# Fitting an antibody to a mixed surface on a DUF4242 protein

The site on this bacterial DUF4242 domain-containing protein posed a mixed chemical problem. Charged and polar helices lay beside largely hydrophobic strands and an acidic loop, so an antibody Fv had to cover nonpolar surface while finding partners for charges and exposed backbone.

Target sequence: MAKPIYKVWFMNYKDPWYKLTTEEQNKLQKQVEESEKQVGGEYVMVCMSATEEWLAWGVVKYPDFESAQKHAENLFRMNWFDYVESKTYLGTEMPQA

Starting Fv: VH: EVQLQQSGAELVKPGASVKLSCTASGFTIKNYFLHWVKQRPEQGLEWIGRIFPSDGDTKYDPKFQGKATITADTSSNAAYLQLSSLTSEDTAVYFCARQRGSRFYWGQGTLVTVSS VL: DIVLTQSPASLAVSLGQRATISCRASESLNPFQLLGMHWYQQKPGQPPKLLIYRALFLASGIPTRFSGSGSRTDFTLTINPVEADDVATYYCQQTGGARVAFGGGTKLEIK

Co-folded model of the target and the binder:
């Protein structure tokens, strides 16, 4: 059975995000959520940041590394990073002794 | 110290125009949305519009289309609000504000009094 | 476009008691739209001062007797206990996109 891959992500909206209408913002957000669902991504948690460095952070679980890669490719194709600054970390659960 | 310094109070006649200024110190305006907000005496806050100075992108509340014109001058590090065809309904305090993320950082406000 | 409706328009509260101010959005806000929900205090002759950001969190230097809560359409600012320094007008704000919305304001007085 393939090992799950966990992604920790932190995000801020860039200035171009604040030029979009609410409808355009909702469309982009929906596309991201649809991509996560398509690749089998599961939101483990989504948090509003209580400090000012980041707006939000969270954890997504993927069935395998290829699924995480496919989601990243979808984000690049939709120009997501024109609107969102992010920092991400990928890893697997620590093995049990 | 980061500050927005607004121009002084204005006393103007109906039908005239006025141009208010908002000068930044401690930061460069070209990298931030700058907003204008109206507050009539003893009334609430009304968003007028905003500008992104580096490309001049503006957005207005429909209520202020044709009434308000927002401009910016990056060389003088200032934004401007021009109000045309003044009436008594334009008597208000006008605030400028810098947006960083979703937060506003406010200037001190400028009182405009429209009086015959 | 999001319209914010505050209630009540004015509120008189005894010192030491709890004040509750409501802000209702014209449409349901998703969790990411909450990142742009803020509460301000304004005293006469002053610009608005940030109290609560992202609907829930205290701004720097704000006492813990102020708190924010809510989601979707209904948001609440609570002041408990009310002190004399809290006499002011309070506004909710939504700044999530190209437009900005303000609530109509709530004037707090000591009875």
């Amino acid at each position: 059975m393939a090992k799950p891959i966990y992604k920790v992500w932190f995000m801020n909206y860039k200035d171009p995000w604040y030029k979009l209408t609410t409808e355009e913002q909702n469309k982009l957000q929906k596309q991201v959520e649809e991509s996560e669902k398509q690749v089998g991504g599961e939101y483990v948690m989504v948090c509003m940041s209580a400090t000012e460095e980041w707006l939000a952070w969270g954890v997504v679980k993927y069935p395998d590394f290829e699924s995480a890669q496919k989601h990243a490719e979808n984000l690049f194709r939709m120009n997501w990073f024109d609107y969102v600054e992010s920092k991400t970390y990928l890893g697997t659960e620590m093995p049990q002794a | 110290e980061v500050q927005l310094q607004q121009s002084g109070a204005e006393l103007v006649k109906p039908g005239a125009s006025v141009k208010l200024s908002c000068t930044a110190s401690g930061f460069t305006i070209k990298n931030y949305f700058l907003h204008w907000v109206k507050q009539r005496p003893e009334q609430g806050l009304e968003w007028i519009g905003r500008i992104f100075p580096s490309d001049g992108d503006t957005k207005y509340d429909p209520k202020f289309q044709g009434k308000a014109t927002i401009t910016a001058d990056t060389s003088s590090n200032a934004a401007y609000l021009q109000l045309s065809s003044l009436t008594s309904e334009d008597t208000a305090v006008y605030f400028c504000a810098r947006q960083r993320g979703s937060r506003f950082y406010w200037g001190q406000g400028t009182l405009v009094t429209v009086s015959s | 476009d999001i319209v914010l409706t505050q209630s009540p328009a004015s509120l008189a509260v005894s010192l030491g008691q709890r004040a509750t101010i409501s802000c209702r959005a014209s449409e349901s806000l998703n969790p990411f739209q909450l990142l742009g929900m803020h509460w301000y205090q304004q005293k006469p002759g002053q610009p608005p001062k940030l109290l609560i950001y992202r609907a829930l969190f205290l701004a720097s230097g704000i006492p813990t007797r102020f708190s924010g809560s809510g989601s979707r359409t209904d948001f609440t600012l609570t002041i408990n206990p009310v002190e004399a320094d809290d006499v002011a007008t309070y506004y909710c704000q939504q700044t999530g996109g190209a437009r900005v919305a303000f609530g109509g304001g709530t004037k707090l007085e000591i009875k």

All structures and binding outcomes here came from computation, not measurement. Numbering runs sequentially along each chain. Binder residues are labelled heavy or light; all others belong to the target.

In the starting model, the heavy chain met Asp15, Tyr18, Lys19 and Glu52, while light CDR-L1 and CDR-L2 gathered around Met48 and Leu55. Each round modified the reference, the best design so far, and only predicted improvements were carried forward.

## Round 1: Light P31R

Light P31R, in CDR-L1, was predicted to strengthen binding and gave a new reference. The proline had only grazed Met48, whereas arginine packed against Val46. Light Phe32 also reached Val46, and light Arg54 gained packing on Met48. Arginine's long aliphatic stem probably helped cover this hydrophobic strand.

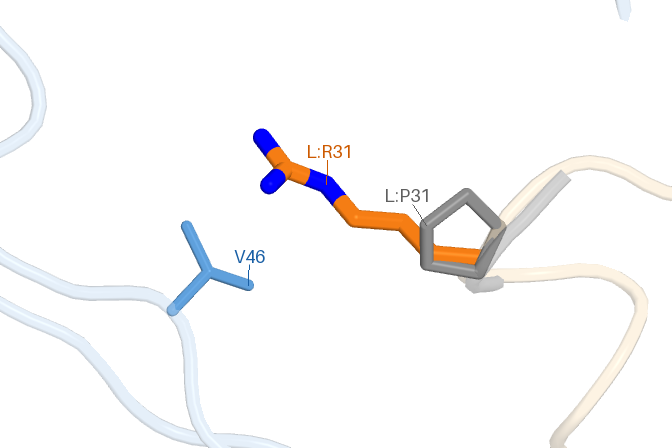
Light P31R near Val46, with the old side chain gray, the new one orange and target residues blue, as in all close-ups. Here and below, any dashes link polar atoms that lie close in one sampled model; the description keeps to bonds found in a majority of the models.

## Round 2: Light L34I

Affinity was expected to stay about the same with light L34I in CDR-L1. The β-branched isoleucine scarcely reached Met48, where leucine had packed, and light Phe32 lost Val46. Neither contact seemed essential.

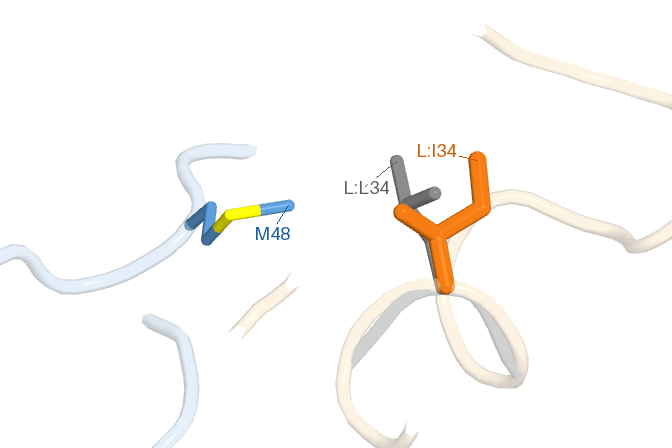
Light L34I beside target Met48.

## Round 3: Light F57L

The CDR-L2 mutation light F57L was expected to enhance affinity and joined the reference. Leucine kept phenylalanine's packing on Met48 and Ala50 but not Ser49. Light Leu34 lost Met48, and light Tyr53 lost its hydrogen bond to the Ala50 backbone. These losses did not explain the gain, although a smaller hydrophobe may have fitted more comfortably.

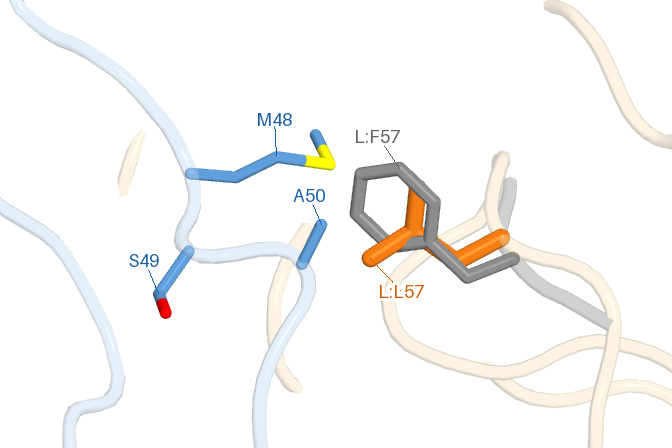
Light F57L with target Met48, Ser49 and Ala50.

## Round 4: Light N30T

Light N30T left predicted binding essentially unchanged. The CDR-L1 asparagine had brushed Asn26 and Gln29, while threonine made no lasting contact, suggesting a peripheral position. Light Phe32 again lost Val46 without evident cost.

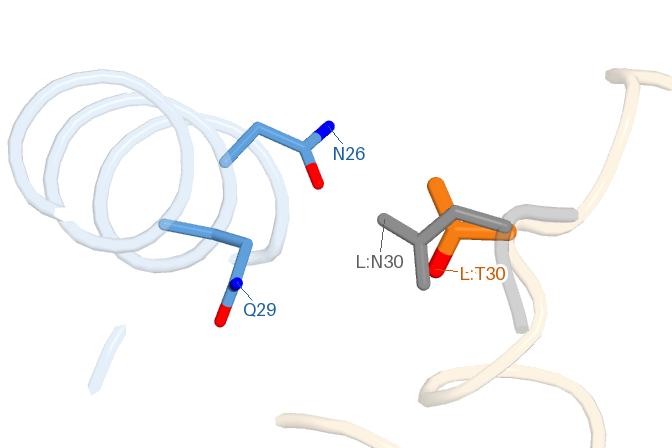
Light N30T near target Asn26 and Gln29.

## Round 5: Light L56Q

No clear shift in affinity was predicted for light L56Q in CDR-L2. Glutamine packed on Met48 as leucine had, so its methylene groups apparently sufficed despite the polar tip.

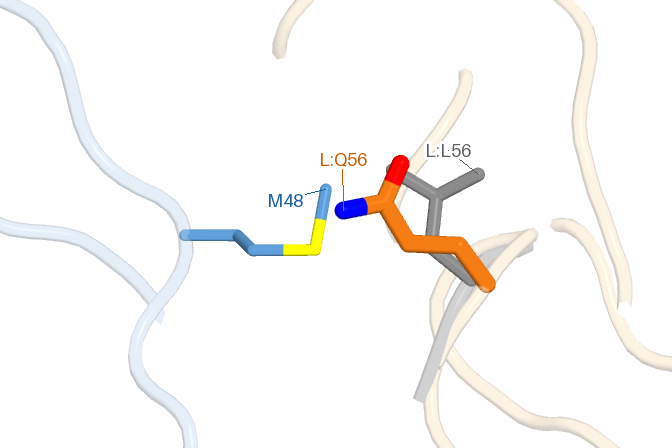
Light L56Q beside target Met48.

## Round 6: Light G97A

Light G97A, in CDR-L3, was expected to make little difference to affinity. Glycine had lain loosely against Tyr18, Leu20 and Gln25. The added methyl extended this to Thr21 and Thr22 without packing firmly.

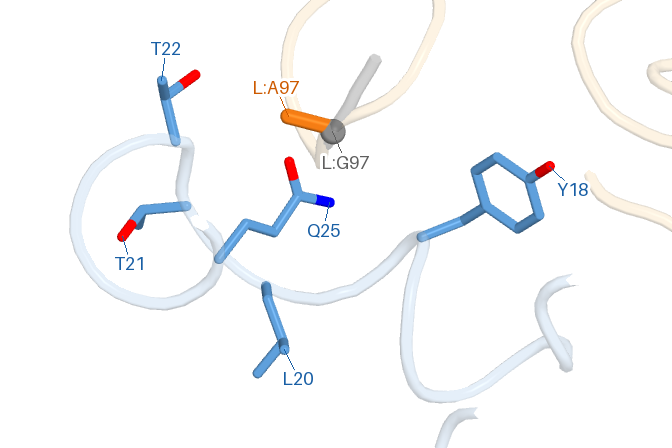
Light G97A with target Tyr18, Leu20, Thr21, Thr22 and Gln25.

## Round 7: Heavy D57A

Heavy D57A, in CDR-H2, was predicted to weaken binding. Aspartate had packed against Lys19, which alanine did not reach. Heavy Arg50 gained a hydrogen bond to the Tyr18 backbone, and light Phe32 lost Val46. Removing both contact and negative charge beside the lysine was the likely cost.

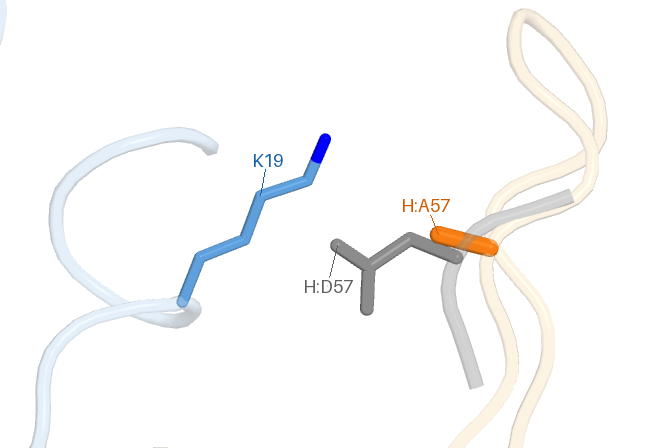
Heavy D57A near target Lys19.

## Round 8: Light R31V

With light R31V, affinity was expected to fall sharply. Valine made no stable target contact, and both this position and light Phe32 lost Val46. Since the latter loss had been tolerated before, the result suggested that position 31 needed reach more than hydrophobicity.

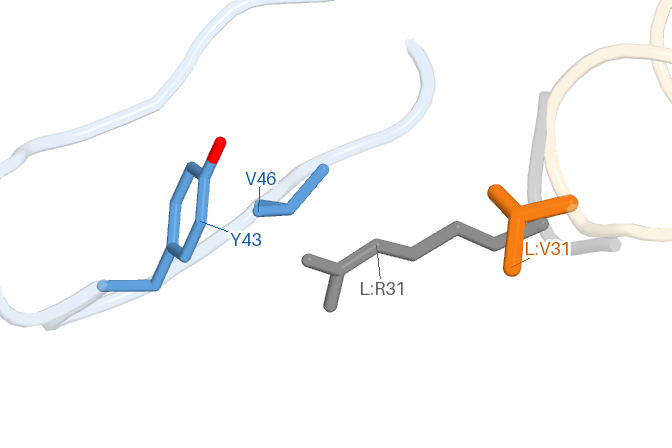
Light R31V with target Tyr43 and Val46.

## Round 9: Light G97S

Predicted binding held roughly steady with light G97S. Like alanine, serine added only glancing contact with Thr21 and Thr22, and its hydroxyl found no steady partner.

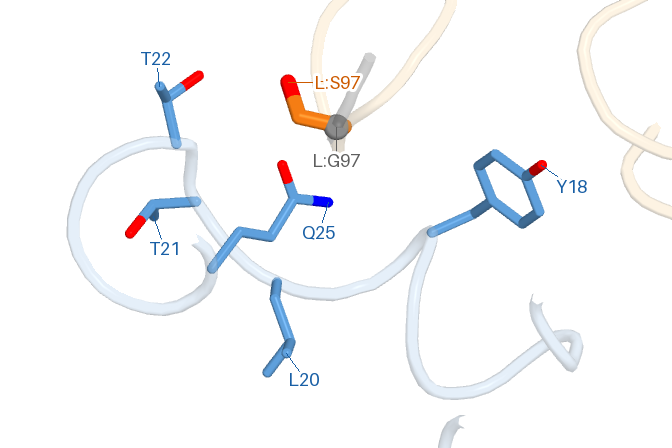
Light G97S with target Tyr18, Leu20, Thr21, Thr22 and Gln25.

## Round 10: Heavy F33L, light F32P/Y53W/G96E

Heavy F33L with light F32P/Y53W/G96E was predicted to weaken binding greatly. Heavy Leu33, in CDR-H1, kept Tyr18 and hydrogen-bonded to Asp15 through its backbone, but lost Lys19. Light Pro32 exchanged Trp9, Gln29 and Val46 for Tyr13 and Trp17. In the framework, light Trp53 packed on Thr51 and Glu52.

Light Glu96 bonded to Tyr18, replacing glycine's backbone bond to Gln25. Light Ala98 lost its backbone bond to Tyr18, and light Gln33 its bond to Asn26. The new contacts apparently could not compensate, though no single mutation could be blamed.

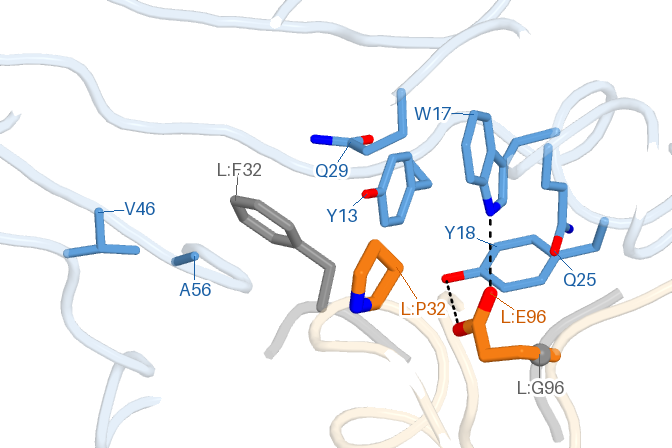
Light F32P/G96E with target Tyr13, Trp17, Tyr18, Gln25, Gln29 and Val46.

## Round 11: Heavy F52W/D55Q, light R54I/L56M

A large reduction in affinity was expected from heavy F52W/D55Q with light R54I/L56M. The complex could not be modelled reliably, leaving the new contacts unknown. Previously, heavy Phe52 had packed on Asp15 and Lys19, heavy Asp55 had formed a salt bridge with Lys19, and light Leu56 had covered Met48. Light Arg54 had hydrogen-bonded to the backbone of Ser49, Thr51 and Trp54, which isoleucine's side chain cannot do. Removing polar anchors from both chains may have been decisive.

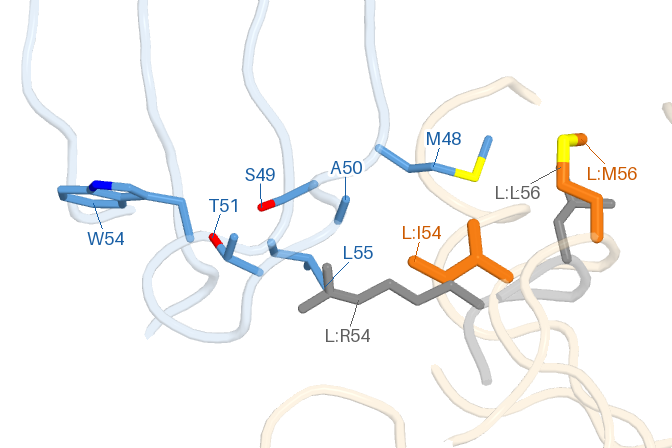
Light R54I/L56M with target Met48, Ser49, Ala50, Thr51, Trp54 and Leu55.

## Round 12: Heavy F33H

Heavy F33H was expected to reduce affinity. Histidine retained packing on Asp15, Tyr18 and Lys19 and added a hydrogen bond to the Asp15 backbone, so the contacts offered no explanation. Burying a more polar ring may have cost more than the bond returned.

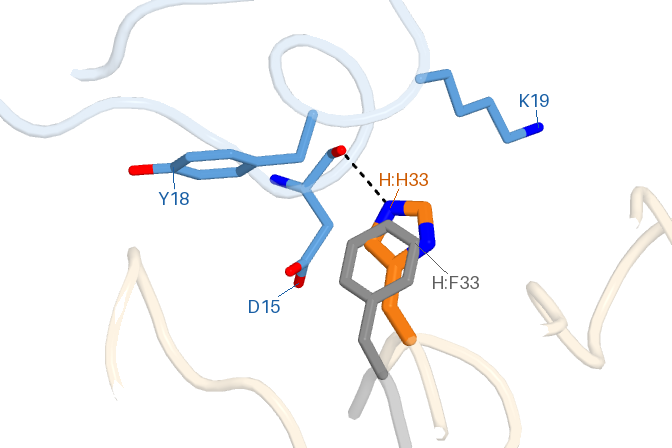
Heavy F33H with target Asp15, Tyr18 and Lys19.

## Round 13: Heavy F33R, light F32N/L57Y/T95L

Binding was predicted to be much weaker with heavy F33R and light F32N/L57Y/T95L. Heavy Arg33 formed a salt bridge with Asp15 but lost Lys19. Light Asn32 left phenylalanine's packing partners for Tyr13, light Tyr57 added a bond to the Met48 backbone, and light Leu95 lost threonine's faint contact with Tyr18.

Light Ala98 lost its backbone bonds to Tyr18 and Leu20, and light Gln33 again released Asn26. As in round 10, losing the phenylalanines coincided with disturbed backbone pairing, but individual effects were inseparable.

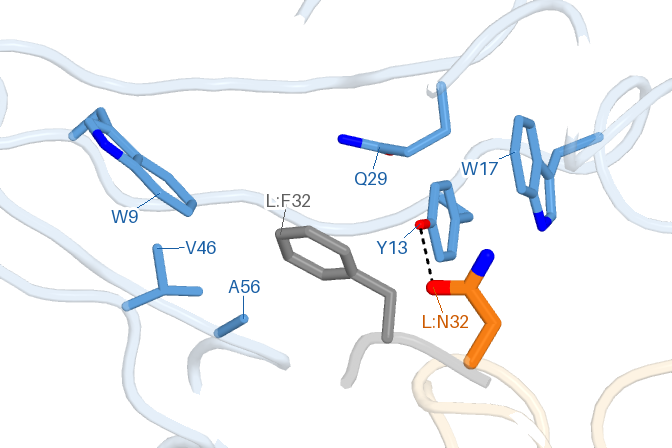
Light F32N with target Trp9, Tyr13, Trp17, Gln29 and Val46.

## Round 14: Heavy G101R

Heavy G101R, in CDR-H3, was predicted to strengthen binding and was carried forward. Glycine had hardly touched Tyr18. Arginine hydrogen-bonded to Asn12 and the backbone of Glu52 and Glu53 while packing on Leu55, and light Leu34 regained Met48. A long, positive hydrogen-bond donor plausibly suited this space beside the acidic loop.

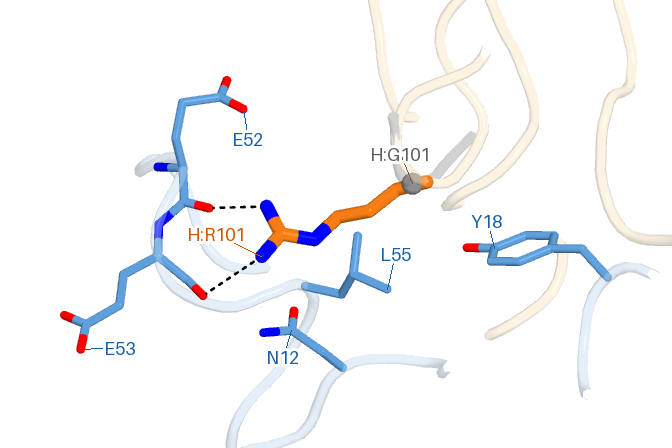
Heavy G101R with target Asn12, Tyr18, Glu52, Glu53 and Leu55.

## Round 15: Heavy D57N, light R31Q/L56Y/L57Q

Heavy D57N with light R31Q/L56Y/L57Q was expected to reduce affinity substantially. Much of the packing survived: heavy Asn57 on Lys19, light Gln31 on Val46, and light Tyr56 and Gln57 on Met48. Light Gln57 traded Ala50 for a bond to the Ser49 backbone. Heavy Arg101 lost its Glu52 bond, and light Leu34 lost Met48. Neutralizing the aspartate and arginine may have mattered, but neither change was isolated.

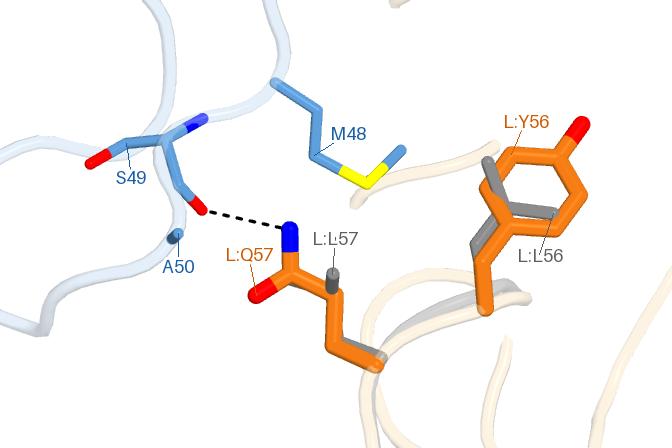
Light L56Y/L57Q with target Met48, Ser49 and Ala50.

## Round 16: Light F32W

Light F32W brought no appreciable change in predicted binding. Tryptophan kept Trp9, Gln29 and Val46 and hydrogen-bonded to Glu33, while light Asn30 bonded to Asn26. Light Leu34 lost Met48 and light Arg54 its Thr51 bond, perhaps offsetting those gains.

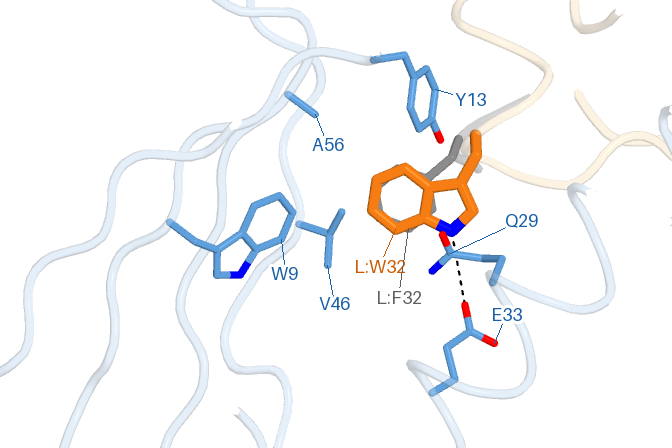
Light F32W with target Trp9, Gln29, Glu33 and Val46.

## Round 17: Heavy K30T/F52Y, light T95A/G97S

Heavy K30T/F52Y with light T95A/G97S was expected to enhance affinity, and the set entered the reference. Heavy Tyr52 preserved the ring's packing and added a hydrogen bond to Asp15. Light Ser97 now bonded to Thr22, where light Ile2 also packed. Heavy position 30 stayed out of contact, and light Ala95 only skimmed Tyr18.

Heavy Arg101 gained packing on Tyr18, while light Arg54 lost its Thr51 bond. The new hydroxyl bonds were plausible contributors, but light G97S alone had been neutral on an earlier reference, and credit could not be assigned.

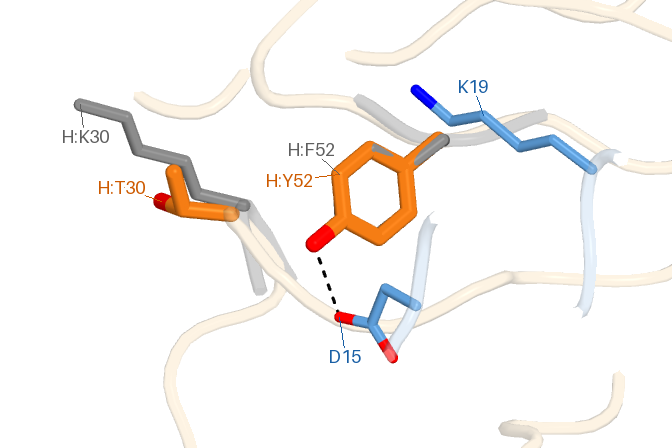
Heavy K30T/F52Y with target Asp15 and Lys19.

## Round 18: Light F32Y

Affinity was expected to remain similar with light F32Y. Tyrosine kept Gln29 and Val46, lost Trp9 and gained no hydrogen bond. The position seemed to accept different aromatic rings.

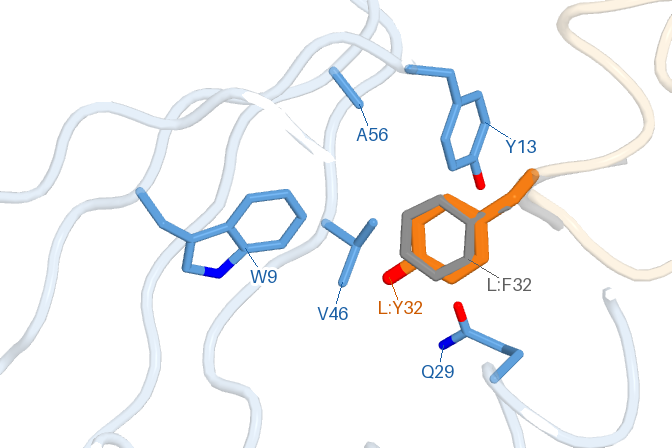
Light F32Y with target Trp9, Gln29 and Val46.

## What the predictions favored

The best design came from round 17 and carried heavy K30T/F52Y/G101R and light P31R/F57L/T95A/G97S. Its interface was modelled confidently, and it was predicted to bind far more strongly than the starting Fv.

Final Fv: VH: EVQLQQSGAELVKPGASVKLSCTASGFTITNYFLHWVKQRPEQGLEWIGRIYPSDGDTKYDPKFQGKATITADTSSNAAYLQLSSLTSEDTAVYFCARQRRSRFYWGQGTLVTVSS VL: DIVLTQSPASLAVSLGQRATISCRASESLNRFQLLGMHWYQQKPGQPPKLLIYRALLLASGIPTRFSGSGSRTDFTLTINPVEADDVATYYCQQAGSARVAFGGGTKLEIK

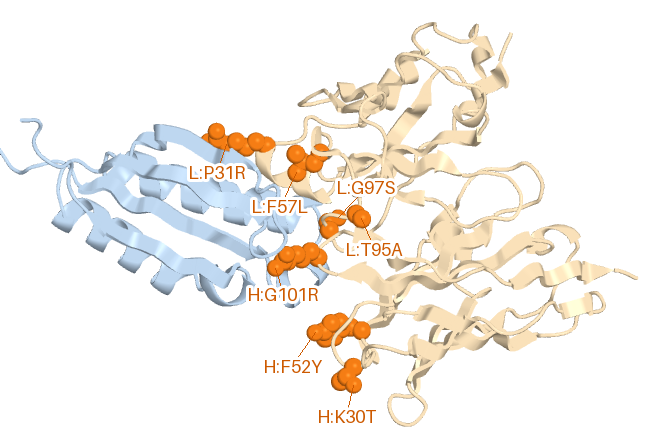
The final complex, with the target pale blue, the binder pale orange and side chains differing from the start as orange spheres.

Around Asp15, Tyr18 and Lys19, the predictions favored phenylalanine at heavy 33, an aromatic ring at heavy 52, and aspartates at heavy 55 and 57 to pair with the lysine. The loop from Ser49 to Trp54 suited arginines: heavy 101 and light 54 bonded to its backbone, and heavy 103 paired with Glu52.

Across the strands, the models favored arginine's reach at light 31, an aromatic at light 32 and leucine at light 57. Light 30, 34, 56 and 97 tolerated the single substitutions tried.

The changes to avoid were valine at light 31, alanine at heavy 57 and histidine at heavy 33. Combinations that removed light Arg54 or disturbed the backbone bonds of light Ala98 were also disfavored. Extra hydrogen bonds alone did not reliably improve predicted binding; they looked most useful when existing packing and charge pairing survived.